Substitutions in a minibinder against a STAS domain

The surface this binder covers on its target, a STAS domain-containing protein from Micrococcales, is made of helices and the loops beside them. It mixes hydrophobic side chains with acidic and basic ones. The binder has 80 residues and four helices.

Target sequence: MADANSSDSPPPAVPDHSGSVHALLESGCTRLVLSGEIDLALNSELTEAVADAEAAGLPVQVDARHVTFMDSSGIALLARLASRTPGRLTLIKPPDVVRFLLEVTRIGEMVDIVDSVVPAPAAPVPPDPA

Starting binder sequence: MSEEERERYLKMRAKVRILQKYAKEAREIIKSEEFEEAYDKILEGIDDDDDDDFDEWMELLDKFFDFLLEKVEEKLEKAR

All structures and outcomes here come from computational prediction, not measurement. Each variant makes one substitution in the template, the best binder so far, and is compared with it. The starting design is the first template.

Once Arg13Tyr is made in the binder's first helix, the predicted interaction is weakened. Arginine forms salt bridges with the target's Glu37 and Asp39 while resting against its Phe69. Tyrosine keeps only the Phe69 contact, so the missing positive charge is the likely cost.

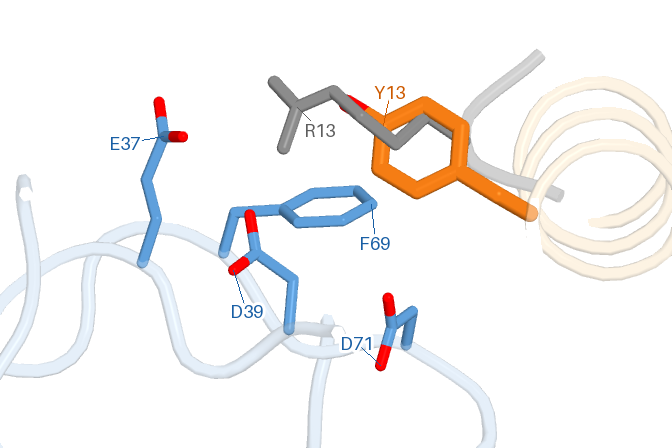
Arg13Tyr near the target's Glu37, Asp39 and Phe69, with the old side chain gray, the new one orange and target residues blue. Dashes in these pictures mark polar contacts in a single prediction; the text counts only contacts that most of the models share.

Think of Asp53Glu, in the loop before the binder's fourth helix, as neutral for predicted binding. Aspartate lies against the target's Arg80, whereas the longer glutamate only grazes it. The charge is conserved, and the closeness of this contact seems to matter little. The template stays.

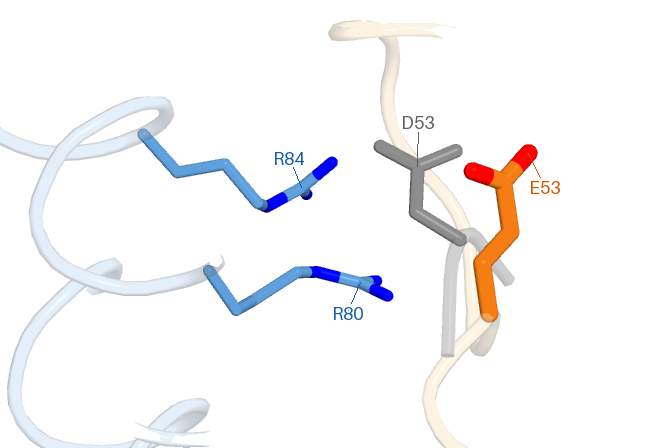
Asp53Glu with the target's Arg80 and Arg84.

Judged against the template, Ile30Val in the second helix leaves predicted binding about the same, and it is not kept. Isoleucine touches the target's Glu103 and Val104. Valine, one carbon smaller, retains only Val104, which suggests that the Glu103 contact is dispensable here.

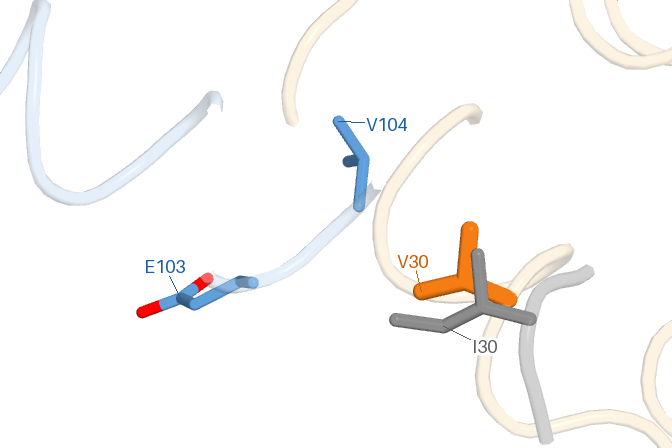
Ile30Val with the target's Glu103 and Val104.

With Ile30Trp in place, the binder is expected to underperform the template. Tryptophan still meets the target's Glu103 and Val104, but the binder's Trp57 loses contact with the target's Ile107. The bulky ring gains no new partner and may disturb how the helices sit.

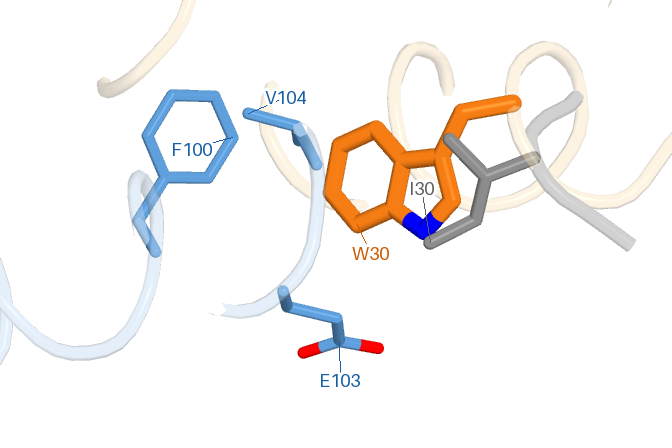
Ile30Trp with the target's Phe100, Glu103 and Val104.

Scoring Gln20Met, in the first helix, suggests much better predicted binding. Glutamine touches only the target's Phe100, while methionine also reaches its Asp96 and Val97. A flexible, nonpolar chain plausibly suits this largely hydrophobic patch better than an amide does. Elsewhere, the binder's Tyr39 gains contact with the target's Val104 and a hydrogen bond to its backbone. This variant becomes the template.

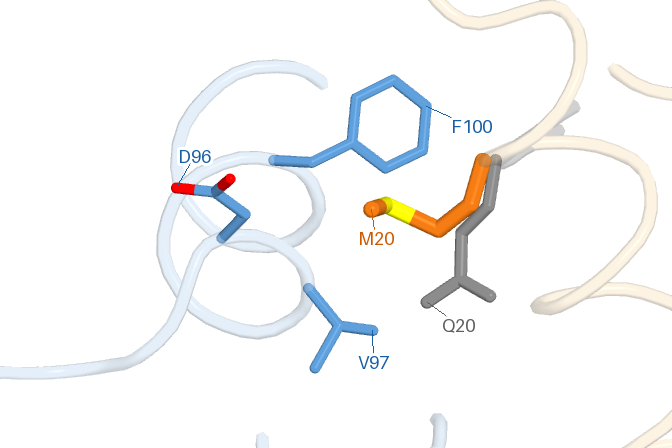
Gln20Met with the target's Asp96, Val97 and Phe100.

Once Glu36Asp is made in the third helix, the modelled interaction is about as strong as before. Both acids form a salt bridge with the target's Arg106, whose long, flexible side chain can probably accommodate either length. The template keeps glutamate.

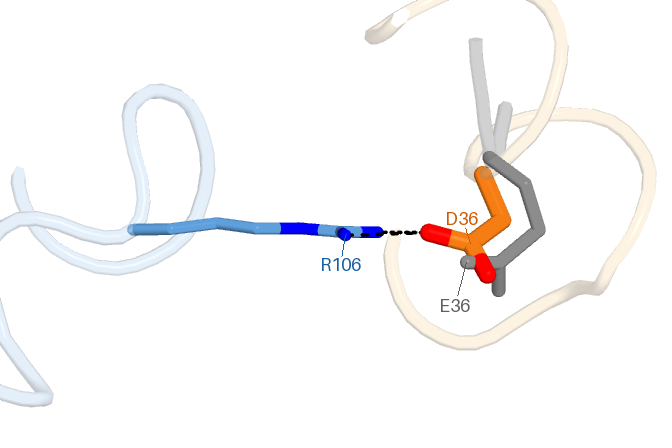
Glu36Asp with the target's Arg106, the old binder laid onto the new pose.

Think of Tyr9Ala, in the first helix, as a downgrade to predicted binding. Tyrosine hydrogen-bonds to the target's Asp39 and lies against both that residue and Leu40. Alanine hardly reaches either. Removing the ring and hydroxyl together probably costs both surface coverage and a polar anchor, though this variant cannot separate the two.

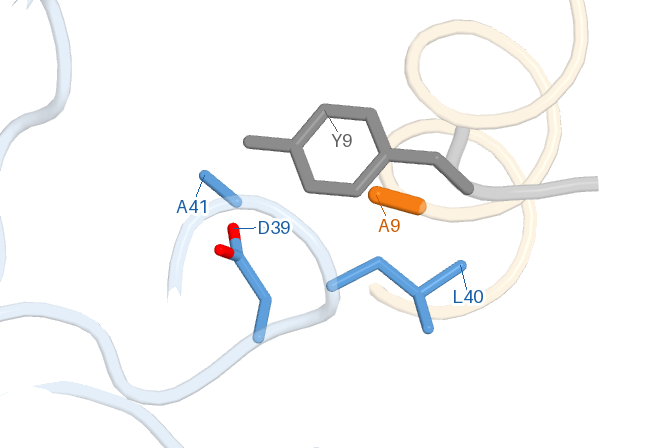
Tyr9Ala with the target's Asp39, Leu40 and Ala41.

Judged against the template, Met20Leu lowers predicted binding. Leucine keeps the target's Val97 and Phe100 but misses Asp96, and the binder's Tyr39 trades its backbone hydrogen bond from the target's Val104 to Thr105. Both residues tried here are hydrophobic, so methionine's advantage probably lies in its longer, unbranched shape.

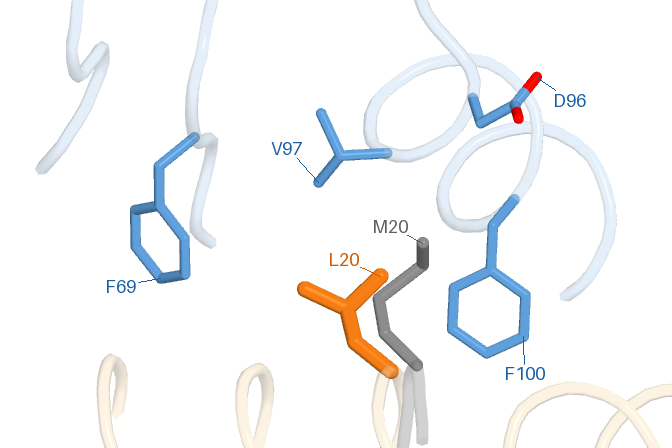
Met20Leu with the target's Asp96, Val97 and Phe100.

With Leu61Lys in the fourth helix, the binder is predicted to fall far short of the template. Leucine sits against the target's Ile75 and Ala76. Lysine leaves both and merely brushes the target's Ser72 and Thr105, while the binder's Tyr39 loses its hold on Val104. A charge is costly to bury among nonpolar groups, which likely explains the drop.

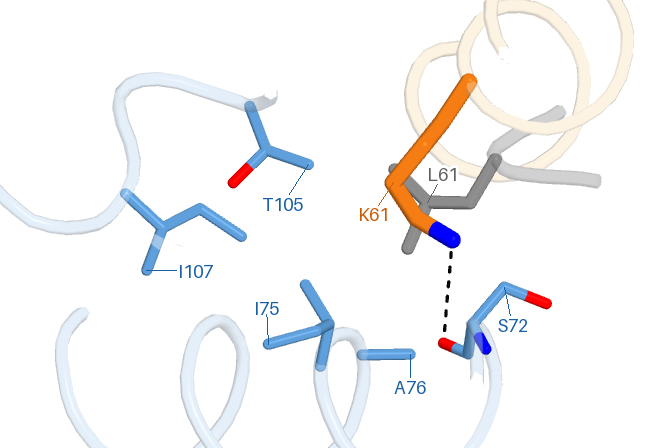
Leu61Lys with the target's Ser72, Ile75, Ala76 and Thr105.

Scoring Phe54Met, also in the fourth helix, suggests better predicted binding. Phenylalanine contacts the target's Asn43, Ala76 and Leu77. Methionine gives up Asn43, keeps the others and adds Thr47, Val50 and Arg80. Its flexible chain may follow the space between the target's helices better than a rigid ring can. The new template carries both Met20 and Met54.

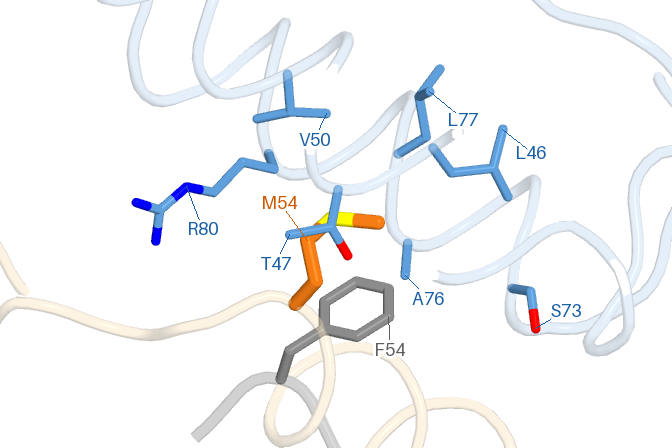
Phe54Met with the target's Thr47, Val50, Ala76, Leu77 and Arg80.

Once Tyr39His is made in the third helix, the predicted interaction is undermined. Tyrosine lies along the target's Val104, Thr105 and Arg106 and hydrogen-bonds to the Val104 backbone. Histidine preserves that bond, but its smaller ring rests only on Arg106. The first helix also loses contacts with the target's Leu40 and Ala41. The hydrogen bond alone appears insufficient.

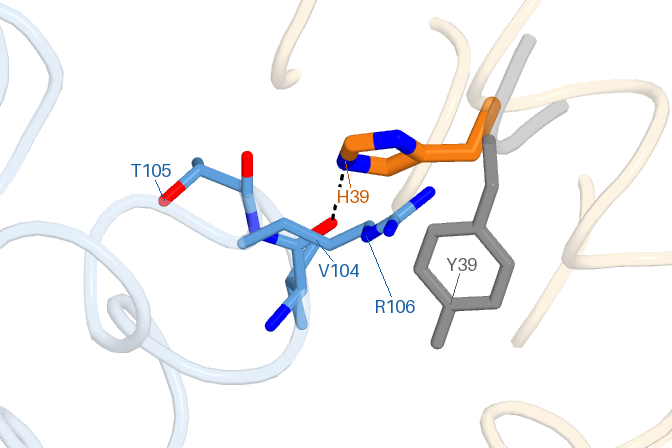
Tyr39His with the target's Val104, Thr105 and Arg106, the old binder laid onto the new pose.

Think of Ile46Phe, in the same helix, as a step down in predicted binding. Isoleucine touches the target's Met110, whereas phenylalanine finds no stable partner on the target. The binder's Leu61 also loses the target's Ile107. The ring may fit poorly where the branched chain sat.

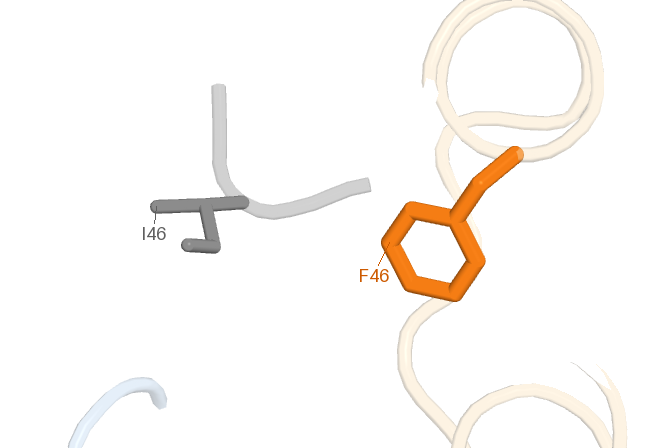
Ile46Phe, with the old binder laid onto the new pose and no target residue close enough to draw.

Judged against the template, Phe35Tyr in the third helix makes little difference to predicted binding and is not adopted. Phenylalanine has no consistent target contact. Tyrosine hydrogen-bonds to the target's Val104 backbone and touches Val104 and Arg106, but other residues of this helix lose contacts with the target's Thr105 and Met110. The gains and losses may cancel, so a new hydrogen bond need not mean a better design.

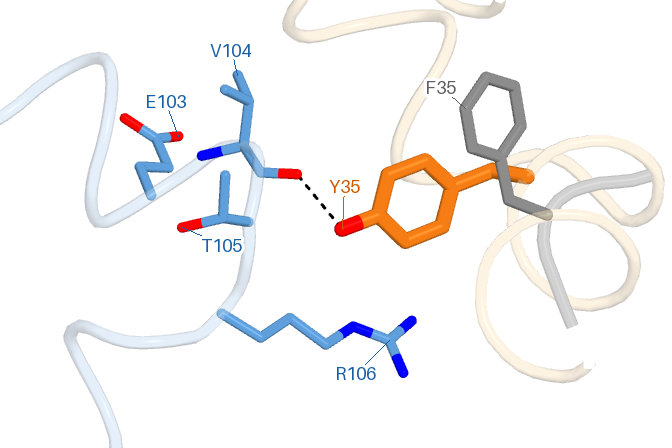
Phe35Tyr with the target's Val104, Thr105 and Arg106.

With Ile30Leu in place, the binder is expected to underperform the template by a wide margin. Leucine keeps the target's Val104 and adds Glu103, so the local contacts do not explain the result. Farther away, the first helix loses contacts with the target's Leu40 and Ala41. Since valine is tolerated here and tryptophan is not, the position may need a compact side chain that branches close to the backbone.

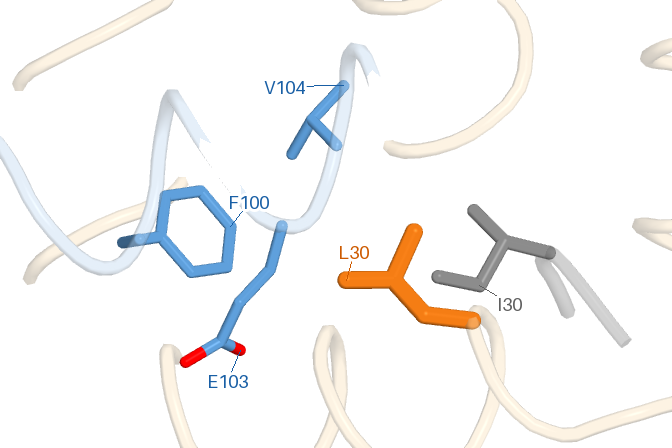
Ile30Leu with the target's Phe100, Glu103 and Val104.

Scoring Leu43Met, in the third helix, suggests poorer predicted binding. Neither side chain touches the target consistently, so any effect is probably indirect. The binder's Ile42 and Ile46 lose the target's Thr105 and Met110, respectively, and new salt bridges to its Arg80 and Arg106 do not appear to compensate.

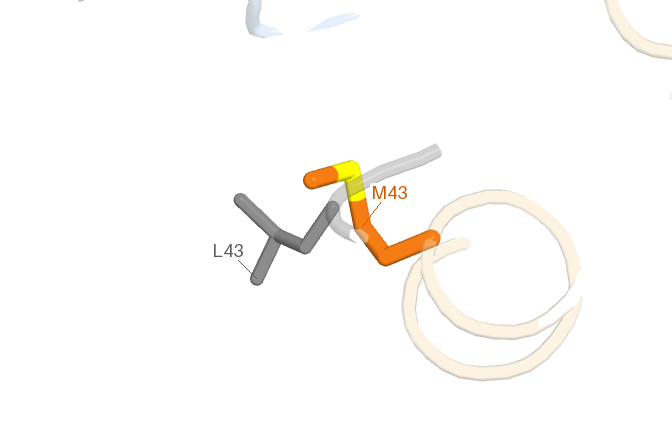
Leu43Met, with no target residue close enough to draw.

Once Tyr39Trp is made, the modelled interaction is weakened. Tryptophan still lies against the target's Thr105 and Arg106, but it leaves Val104 and hydrogen-bonds to the Thr105 backbone instead. Taken with histidine, this suggests that tyrosine's size and hydroxyl placement suit this stretch better than a smaller or larger ring.

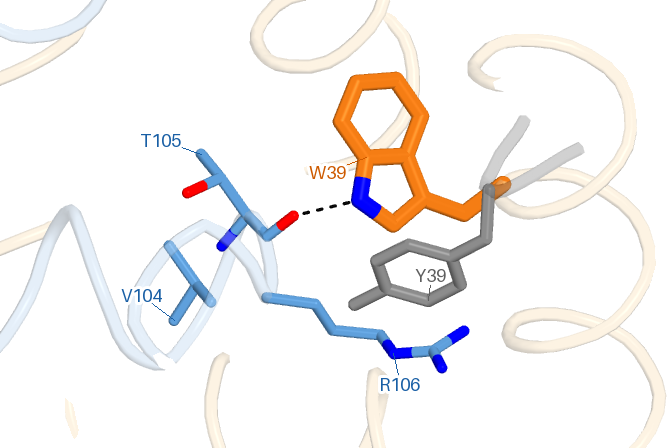
Tyr39Trp with the target's Val104, Thr105 and Arg106.

Think of Phe64Glu, in the fourth helix, as a loss for predicted binding. Phenylalanine covers the target's Val104 and Thr105, while glutamate touches only Thr105. The substitution probably hurts by removing nonpolar cover from the valine and placing a charge beside it.

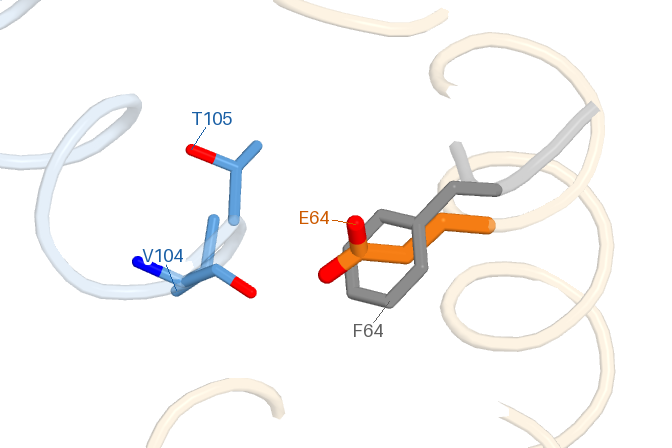
Phe64Glu with the target's Val104 and Thr105.

Judged against the template, Arg27His in the second helix sharply diminishes predicted binding. Arginine lies against the target's Glu103 and forms a salt bridge with it. Histidine, shorter and mostly uncharged, offers a hydrogen bond instead and touches the target's Phe100. Losing the charge pair is a likely cause, although the first helix also loses contacts with the target's Leu40 and Ala41.

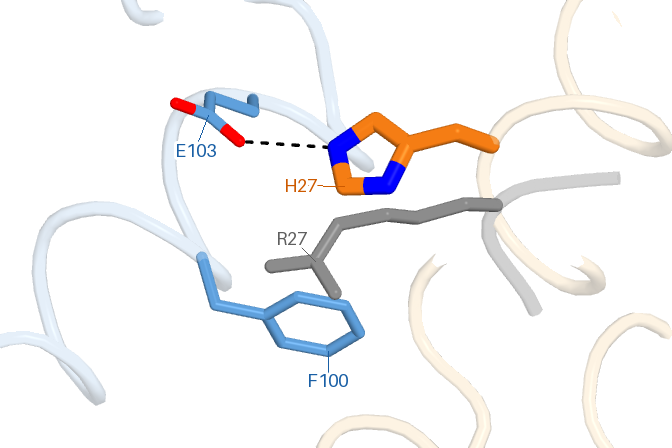
Arg27His with the target's Phe100 and Glu103.

With Leu61Phe in place, the binder is predicted to outbind the template. Leucine here contacts the target's Ile75, Ala76 and Ile107. Phenylalanine keeps them all and extends to Ser72, Ala79 and Thr105. Together with the lysine result, this points to a hydrophobic site with room for a larger nonpolar group. The substitution is carried forward.

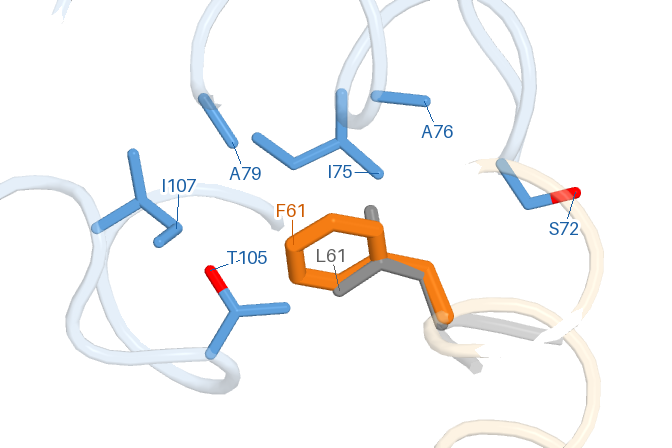
Leu61Phe with the target's Ser72, Ile75, Ala76, Ala79, Thr105 and Ile107.

The best design overall combines Gln20Met, Phe54Met and Leu61Phe. It is predicted to bind far better than the starting design, and its interface is modelled with confidence.

Final binder sequence: MSEEERERYLKMRAKVRILMKYAKEAREIIKSEEFEEAYDKILEGIDDDDDDDMDEWMELFDKFFDFLLEKVEEKLEKAR

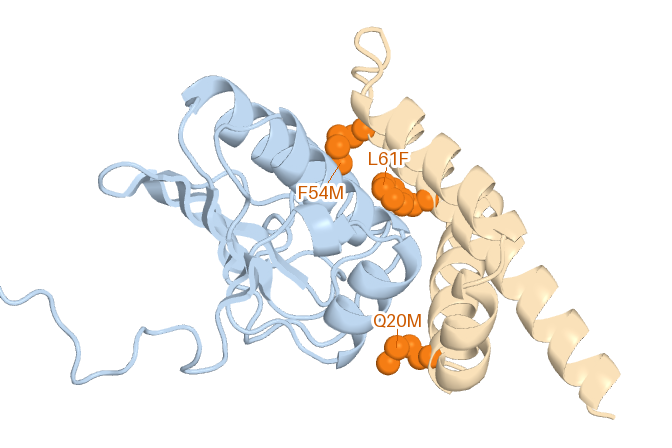
The whole final complex, with the target pale blue, the binder pale orange and the side chains that differ from the start as orange spheres.

Against this target, the predictions favor well-fitted hydrophobic side chains. They prefer methionine at binder position 20, against the target's Val97 and Phe100, and at 54, reaching its Thr47, Val50 and Leu77. They prefer phenylalanine at 61, between the target's Ile75 and Ile107, and at 64, over its Val104. Binder position 30 does best with isoleucine or valine, 43 with leucine and 46 with isoleucine.

Around these, the predictions favor specific polar partners: arginine at binder position 13 for the target's Glu37 and Asp39, and at 27 for its Glu103. Tyrosine suits position 9, beside the target's Asp39 and Leu40, and position 39, along its Val104 to Arg106. Either acid serves at binder positions 36 and 53, and either phenylalanine or tyrosine at 35. The predictions count against charges at 61 or 64, removing either arginine, trimming Tyr9, swapping the ring at 39 and adding bulk at 30 or 46. They also warn against leucine at 20 or 30, where a seemingly conservative substitution appears to have the wrong shape.